Side-chain replacements in a minibinder against a pyridoxamine 5'-phosphate oxidase family protein

The target is a pyridoxamine 5'-phosphate oxidase family protein from Halorubellaceae.

Target sequence: MADVRSVSLTATEIEGFLGDGGTGVLAVARDDEPYAFPVSYGFDADDGEFYLRLGYDDDSAKAAFVDEPCPAQLVVYEEATDGDGSLDIKSVVATGDLVRIPKDELTPEDVERLGKARTPEFEVWEQAKADIEFTVNKLVPESITGRRNVSERADSSV

Starting binder sequence: MLSREEIVKEAEEFIRESFREAKKIGNKEKAEDKSLEIILYIAGELPDKELAKILLEIYNEYRRQ

The two are predicted to dock like this:
């Protein structure tokens, strides 16, 4: 029976895990109140930065981040079960500043990276054509750390 | 129907109509957001830096009016 094993991911493993984009949870805080919401992100391994499109309609919590940088974390988490039922959990946490990119300063490279921040499958098409207010943001990390936890099933008799 | 020229033509038509509508109601930012959303969607579905450049140039041309 194996215990939970927790190891740090190398930089190469972190880059492989993040790929060029995916989904995660962005956490921010204002006046000691936390806010966390699911996001799609683009990731560029060369600059080590995350690219986000943050949509909102009338939710004032997100609007608070339009005008100035704020501390933020992006958490990317993935859980897998292999053929013997072992649980393999990987996570990456990027900690840094959330910074707005003015829409009139977007470059083709920014567009390409933001395009990797795809909406989750269940939100595709209908939201791409809707009237959505959004900001375009970068997360500029001070740190990116990754961990892998592997735990085997307690009952391995089957 | 998936040619770059056809995608550009359809996207430009959408962008142009978005800004025409926004002019009627006096809300240019809405057209900017709708247009950028389509550009980002296309960029995600069809990774092509030259296409992204072309679409962004069209977008910026309309938004500078």
């Amino acid at each position: 029976m194996a215990d939970v094993r927790s190891v740090s991911l190398t930089a190469t493993e972190i880059e492989g895990f993040l790929g060029d984009g995916g989904t995660g949870v962005l956490a921010v805080a204002r006046d000691d109140e936390p806010y966390a919401f699911p996001v799609s992100y683009g990731f560029d391994a060369d600059d080590g930065e995350f690219y986000l499109r943050l949509g909102y309609d009338d939710d004032s919590a997100k609007a608070a981040f339009v005008d100035e940088p704020c501390p933020a974390q992006l958490v990317v988490y993935e859980e897998a079960t292999d053929g013997d039922g072992s649980l393999d959990i990987k996570s990456v946490v990027a900690t840094g500043d959330l910074v707005r990119i003015p829409k009139d300063e977007l470059t083709p490279e920014d567009v390409e990276r933001l395009g990797k921040a795809r909406t989750p499958e269940f939100e595709v098409w209908e939201q791409a054509k809707a009237d959505i207010e959004f900001t375009v943001n970068k997360l500029v990390p001070e740190s990116i750390t990754g961990r892998r936890n592997v735990s085997e099933r307690a009952d391995s008799s089957v | 129907m998936l040619s770059r020229e056809e995608i550009v033509k359809e996207a430009e038509e959408f962008i142009r109509e978005s800004f025409r509508e926004a002019k009627k109601i006096g809300n240019k930012e809405k057209a900017e957001d709708k247009s950028l959303e389509i550009i980002l969607y296309i960029a995600g579905e069809l990774p092509d830096k030259e296409l992204a450049k072309i679409l962004l140039e069209i977008y910026n041309e309309y938004r500078r009016q």

Every structure and every effect on binding described here is a computer prediction, not a measurement.

Round 1 puts phenylalanine in place of Leu40, which lies in the binder's second helix and rests against the target's Val111 and Leu114. The variant ranks higher than the starting design and becomes the reference, the design on which further replacements are made and judged. Phe40 keeps both contacts and reaches target Arg53, Phe134 and Val136, while binder Ile39 now meets target Val111. The larger ring probably fills a mostly hydrophobic pocket that leucine only partly occupies.

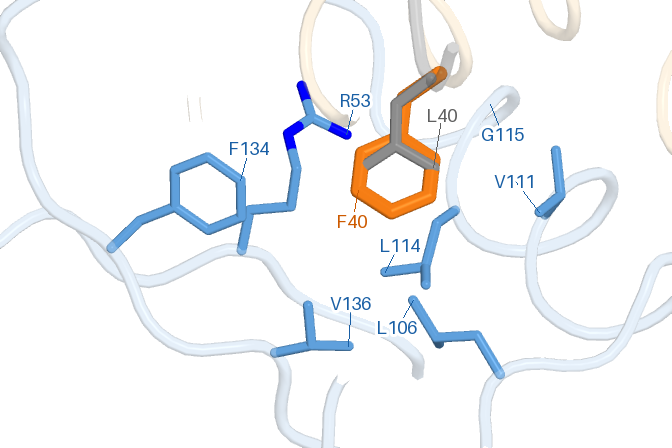
Phenylalanine (orange) in place of Leu40 (gray), with target residues in blue, including Arg53, Val111, Leu114, Phe134 and Val136. Dashes in these pictures mark polar contacts in a single prediction; the discussion ignores those that don't recur across predictions.

Round 2 tries histidine in place of Pro47, a binder loop residue that grazes target Glu112 and Lys116. The replacement is predicted to be strongly deleterious, and proline stays. His47 lies against Lys116, but binder Ile39 leaves target Val111 and binder Lys49 loses its salt bridge to target Glu109. Proline's rigid backbone may help position the helices on either side.

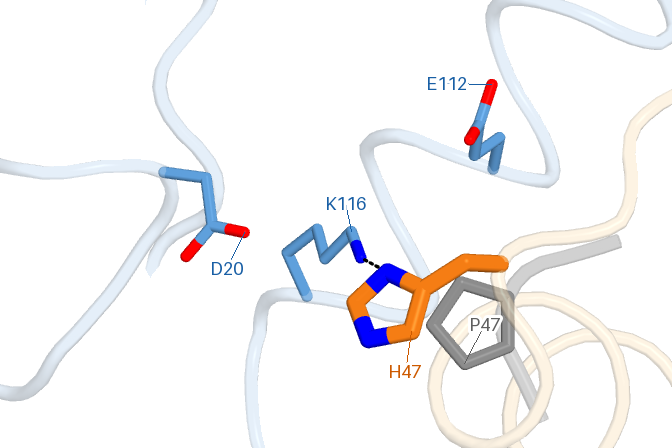
Histidine in place of Pro47, with target Asp20, Glu112 and Lys116.

Round 3 puts lysine in place of Ala52, which touches target Val111 from the binder's third helix. The variant scores far below the reference and is dropped. Lys52 contacts target Glu112 instead, and the bridge from binder Lys49 to target Glu109 breaks. A flexible, charged side chain seems a poor partner for the nonpolar surface of Val111.

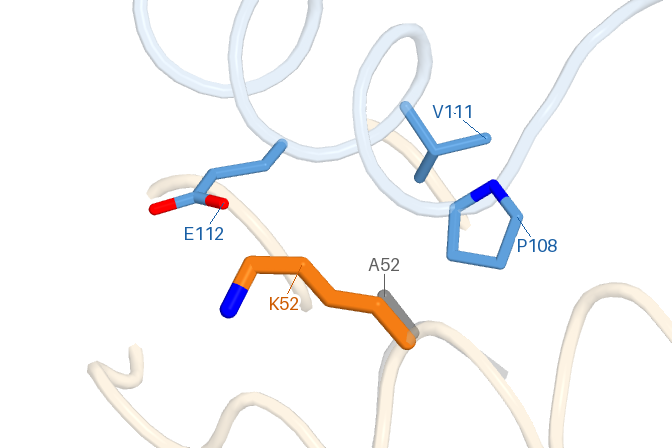
Lysine in place of Ala52, with target Pro108, Val111 and Glu112.

Round 4 tests methionine in place of Leu36, a second-helix residue lying against target Lys103 and Leu106. This design ranks lower, so leucine remains. Met36 keeps Leu106 but trades Lys103 for target Phe134, and binder Glu37 no longer packs against target Arg53. Branched leucine may fit here more snugly than the more flexible methionine.

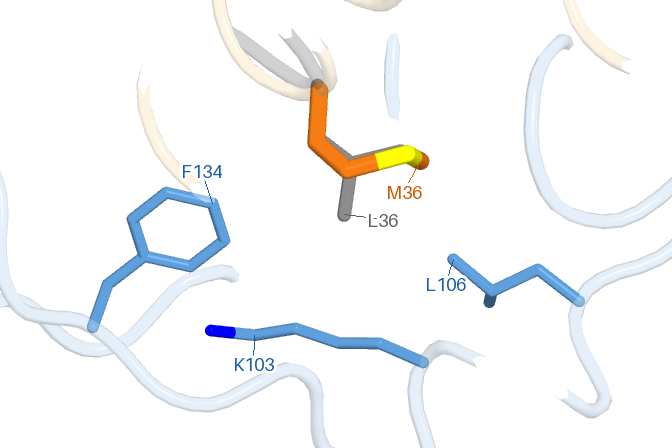
Methionine in place of Leu36, with target Lys103, Leu106 and Phe134.

Round 5 introduces glutamate in place of Asp48, a binder loop residue in marginal contact with target Glu112. The change is predicted to be neutral and is not kept. Glu48 has the same charge and the same faint contact. Binder Glu37 again loses its packing against target Arg53, which suggests that this loss alone costs little.

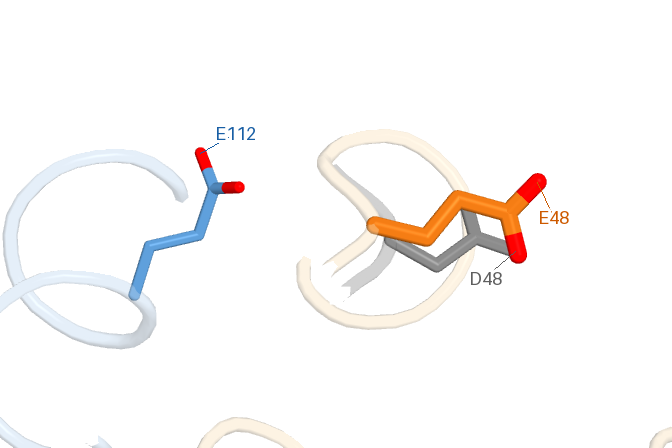
Glutamate in place of Asp48, with target Glu112.

Round 6 puts isoleucine in place of the binder's Lys53, which leans on target Pro108 from the third helix. The variant ranks about level with the reference, which stands. Ile53 touches the same proline, so the contact probably depends on the hydrocarbon part of the side chain more than on its charge.

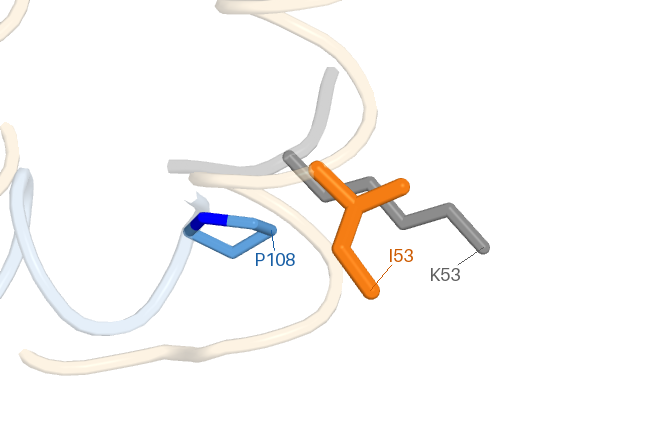
Isoleucine in place of Lys53, with target Pro108.

Round 7 tries tryptophan in place of Phe40, whose ring sits among target Arg53, Val111, Leu114, Phe134 and Val136. The replacement is predicted to be severely damaging, and phenylalanine is retained. Trp40 touches the same residues, and only the packing of binder Glu37 against target Arg53 disappears, so the contacts do not explain the drop. The bulkier indole may be too large to sit comfortably in the pocket.

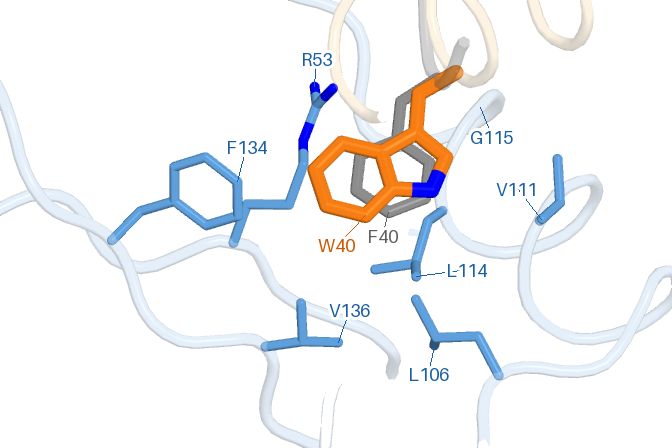
Tryptophan in place of Phe40, with target Arg53, Val111, Leu114, Phe134 and Val136.

Round 8 tests threonine in place of Tyr59, a third-helix residue that just brushes target Lys103. It is predicted to be tolerated, without enough benefit to be adopted. Thr59 has no lasting contact with the target. Binder Glu32, Phe40 and Ala52 gain contacts with target Lys103, Leu106 and Pro108, respectively, showing that added contacts need not improve a design's standing.

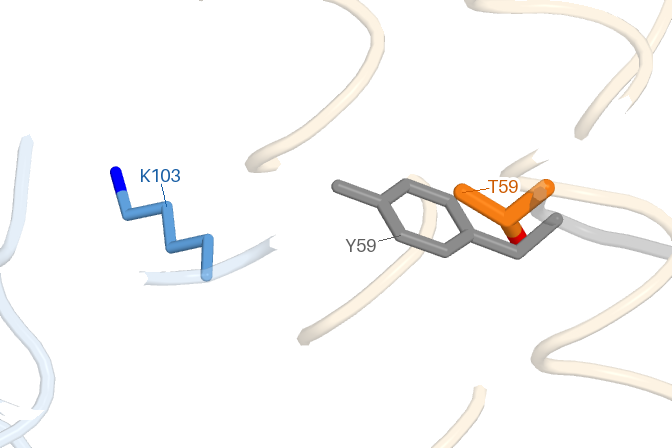
Threonine in place of Tyr59, with target Lys103.

Round 9 puts tyrosine in place of Pro47, the loop residue at the fringe of target Glu112 and Lys116. The design ranks far lower and is discarded. Tyr47 settles against Lys116 with no contacts lost elsewhere, leaving no obvious cause at the interface. Since histidine and tyrosine both fare badly, the loss of proline's hold on the loop is a plausible common reason.

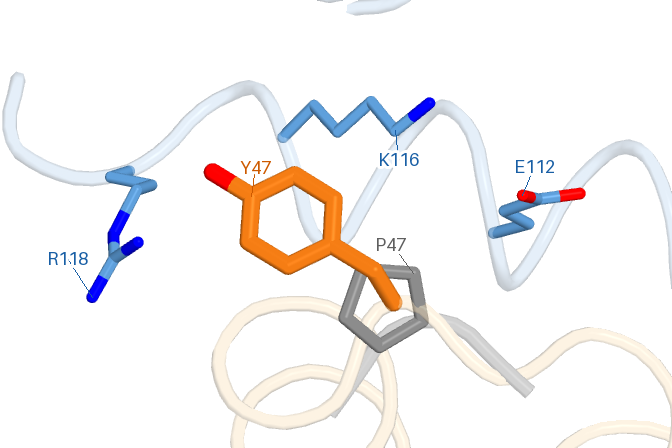
Tyrosine in place of Pro47, with target Glu112, Lys116 and Arg118.

Round 10 combines arginine in place of Leu36 with leucine in place of Glu45, both in the second helix. Leu36 contacts target Lys103 and Leu106, whereas Glu45 scarcely reaches target Arg118. The pair is predicted to be highly deleterious and is rejected. The binder can no longer be placed reliably on the target, so its new contacts are unknown. A positive charge beside Lys103 and the nonpolar Leu106 is a likely liability, although the two replacements are not tested separately.

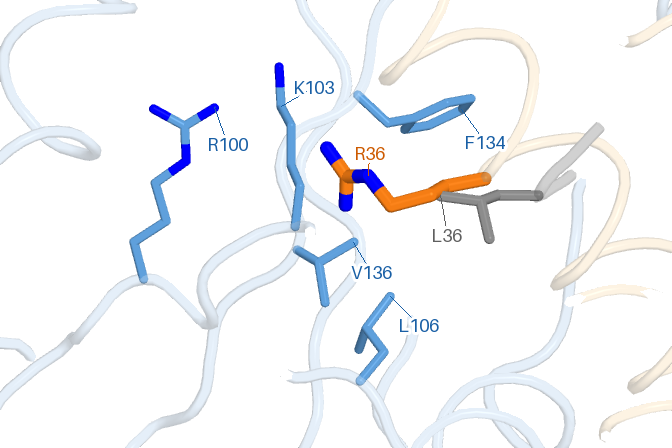
Arginine in place of Leu36, with target Arg100, Lys103, Leu106 and Phe134.

Round 11 introduces glutamate in place of Tyr41, which rests on target Phe122 and Val124 from the second helix. The variant scores about the same as the reference and is not carried forward. Glu41 sits near the like charge of target Glu126, and binder Lys30 loses its salt bridge to target Asp131. That these changes cost so little suggests that this edge of the interface is forgiving.

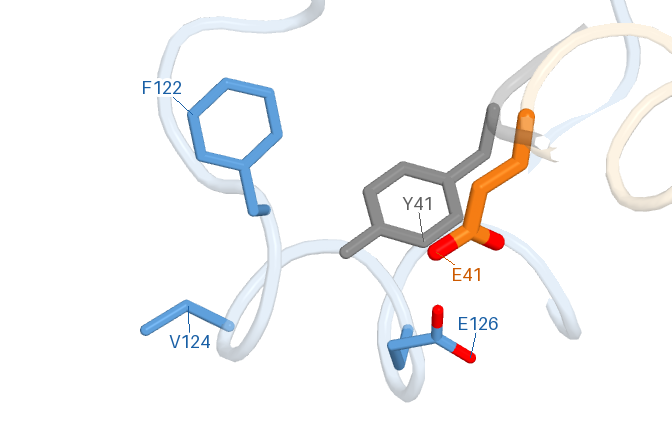
Glutamate in place of Tyr41, with target Phe122, Val124 and Glu126.

Round 12 pairs lysine in place of Leu36 with isoleucine in place of Phe40. The leucine touches target Lys103 and Leu106, and the phenylalanine occupies the pocket around target Leu114 and Phe134. The result scores far below the reference and is set aside. No dependable model of the complex emerges. The charge at position 36 and the smaller side chain at 40 could each disrupt hydrophobic packing, and their shares cannot be separated.

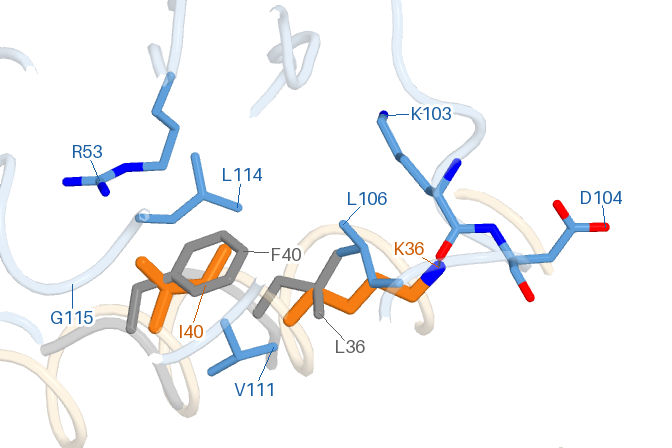
Isoleucine in place of Phe40 and lysine in place of Leu36, with target Arg53, Lys103, Leu106, Val111 and Leu114.

Round 13 tries tryptophan in place of Ile38, a second-helix residue touching target Val124 and Trp125. The effect is predicted to be neutral, and isoleucine stays. Trp38 makes no persistent contact with the target, and binder Tyr41 also parts from Val124. As in round 11, packing on this stretch of the target appears dispensable.

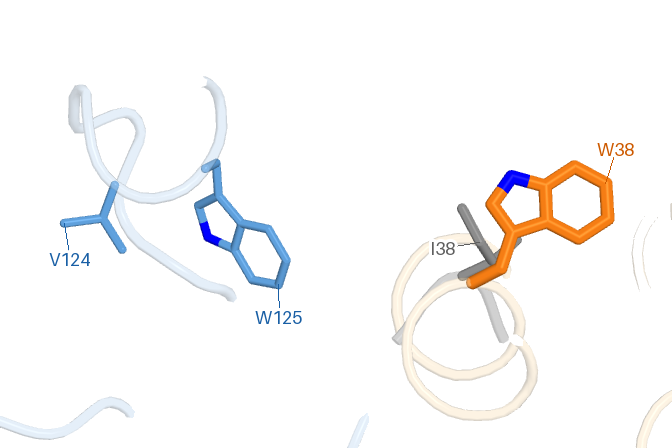
Tryptophan in place of Ile38, with target Val124 and Trp125.

Round 14 puts phenylalanine in place of Glu10 in the first helix and lysine in place of Arg63 in the third. Glu10 skims target Trp125, and Arg63 lies against target Asp104. The design ranks alongside the reference, and neither change is kept. Phe10 finds no stable partner, while Lys63 only grazes target Lys103 and Asp104. Both positions seem peripheral.

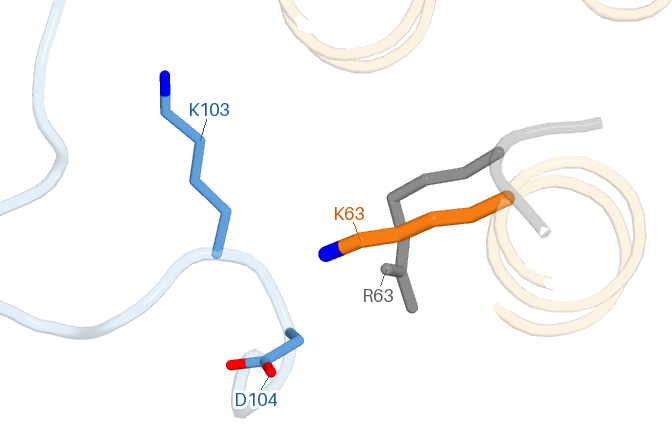
Lysine in place of Arg63, with target Lys103 and Asp104.

Round 15 combines methionine in place of Glu37 with tyrosine in place of Ala52. Glu37, in the second helix, forms a salt bridge with target Arg53 and packs against it and Phe134, while Ala52 touches target Val111. The pair is predicted to be advantageous, and this design, which retains Phe40, becomes the reference.

Met37 gives up the salt bridge and lies against target Thr119 and Phe134, and Tyr52 spreads over target Pro108, Val111 and Glu112. Binder Lys49 gains a bridge to Glu112, while binder Ile38 loses touch with target Trp125. Unlike lysine in round 3, tyrosine preserves the Val111 contact, so position 52 evidently has room for a large side chain of suitable character. Broader nonpolar packing may explain the gain, but neither replacement can be credited alone.

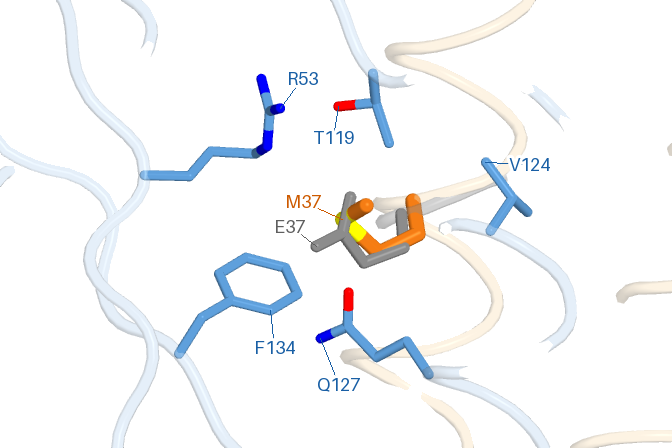
Methionine in place of Glu37, with target Arg53, Thr119 and Phe134.

Round 16 tests leucine in place of Lys49, which forms salt bridges from the third helix to target Glu109 and Glu112. The variant scores level with the new reference and is not adopted. Leu49 packs against both glutamates and target Pro108, perhaps making up for the lost charge pairing.

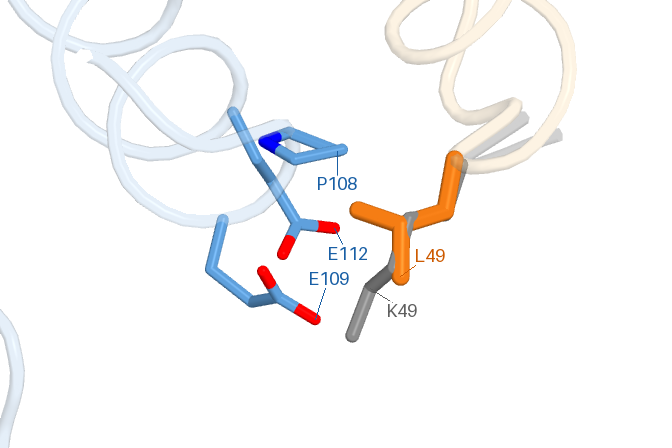
Leucine in place of Lys49, with target Pro108, Glu109 and Glu112.

Round 17 puts serine in place of Ile39 and threonine in place of Gly44, both in the second helix. Ile39 contacts target Val111, and Gly44 lightly touches target Gly115. Together they are predicted to be very damaging, and the reference is unchanged. The modelled binding arrangement is too uncertain to assign contacts. Serine probably removes useful hydrophobic surface, and threonine may crowd a close approach to the target's backbone, but either or both could be responsible.

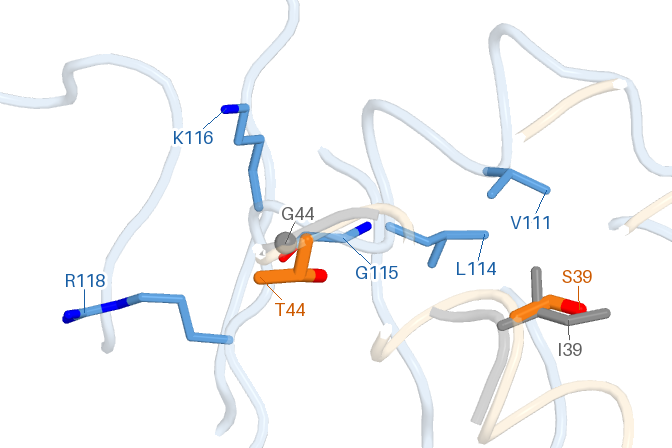
Threonine in place of Gly44 and serine in place of Ile39, laid onto the reference's pose, with target Val111, Leu114 and Gly115.

Round 18 pairs arginine in place of Lys9 with leucine in place of Lys49. Lys9, in the first helix, has no regular partner on the target, whereas Lys49 bridges to target Glu109 and Glu112. The combination is predicted to be neutral and is not kept. Arg9 likewise finds no partner, Leu49 packs as in round 16, and binder Phe14 loses contact with target Trp125. A conservative change away from the interface apparently adds nothing.

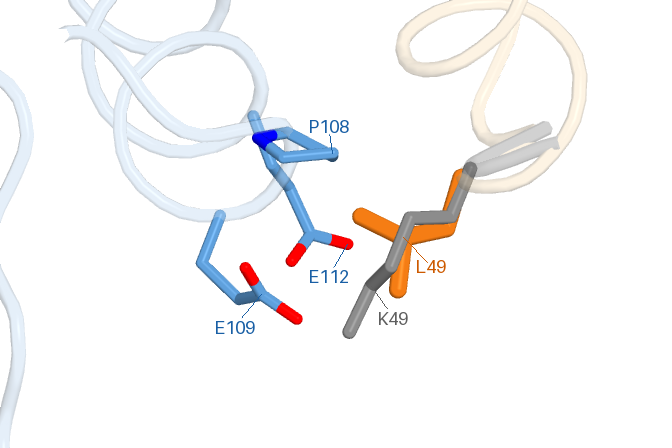
Leucine in place of Lys49, shown with target Pro108, Glu109 and Glu112.

The best design overall is that of round 15, with phenylalanine in place of Leu40, methionine in place of Glu37 and tyrosine in place of Ala52. It ranks far higher than the starting design, and its interface is predicted with confidence.

Final binder sequence: MLSREEIVKEAEEFIRESFREAKKIGNKEKAEDKSLMIIFYIAGELPDKELYKILLEIYNEYRRQ

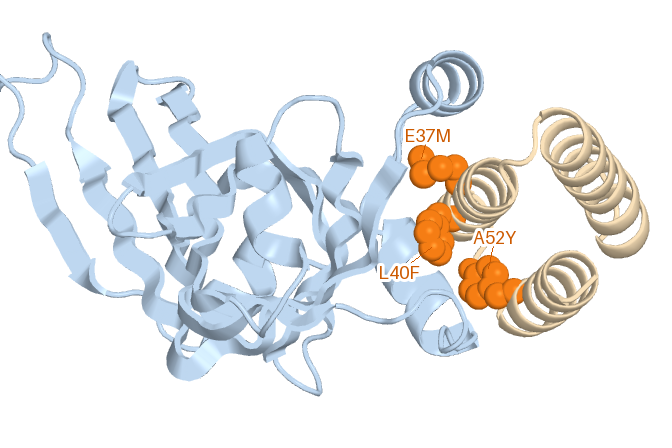
The whole final complex, with the target in pale blue, the binder in pale orange and the side chains that differ from the start as orange spheres.

The predictions favor a binder whose second and third helices cover the hydrophobic surface formed by target Leu106, Pro108, Val111, Leu114, Phe134 and Val136. At its center, binder position 40 does best with phenylalanine, which outranks both the smaller leucine and the larger tryptophan, and position 36 prefers leucine to methionine. Binder Met37 and Tyr52 are favored as a pair, while Ile39, Ala43 and Leu56 complete the modelled packing around target Val111. At the rim, binder Lys30, Asp33 and Lys49 form salt bridges, although leucine serves about as well at 49. Binder positions 38, 41, 53, 59 and 63 tolerate the replacements tried.

The predictions argue against exchanging the binder's Pro47 for an aromatic residue, enlarging Phe40 or placing lysine at 52. On the less direct evidence of paired replacements, they also favor avoiding positive charge at 36, and keeping a hydrophobic side chain at 39 and glycine at 44.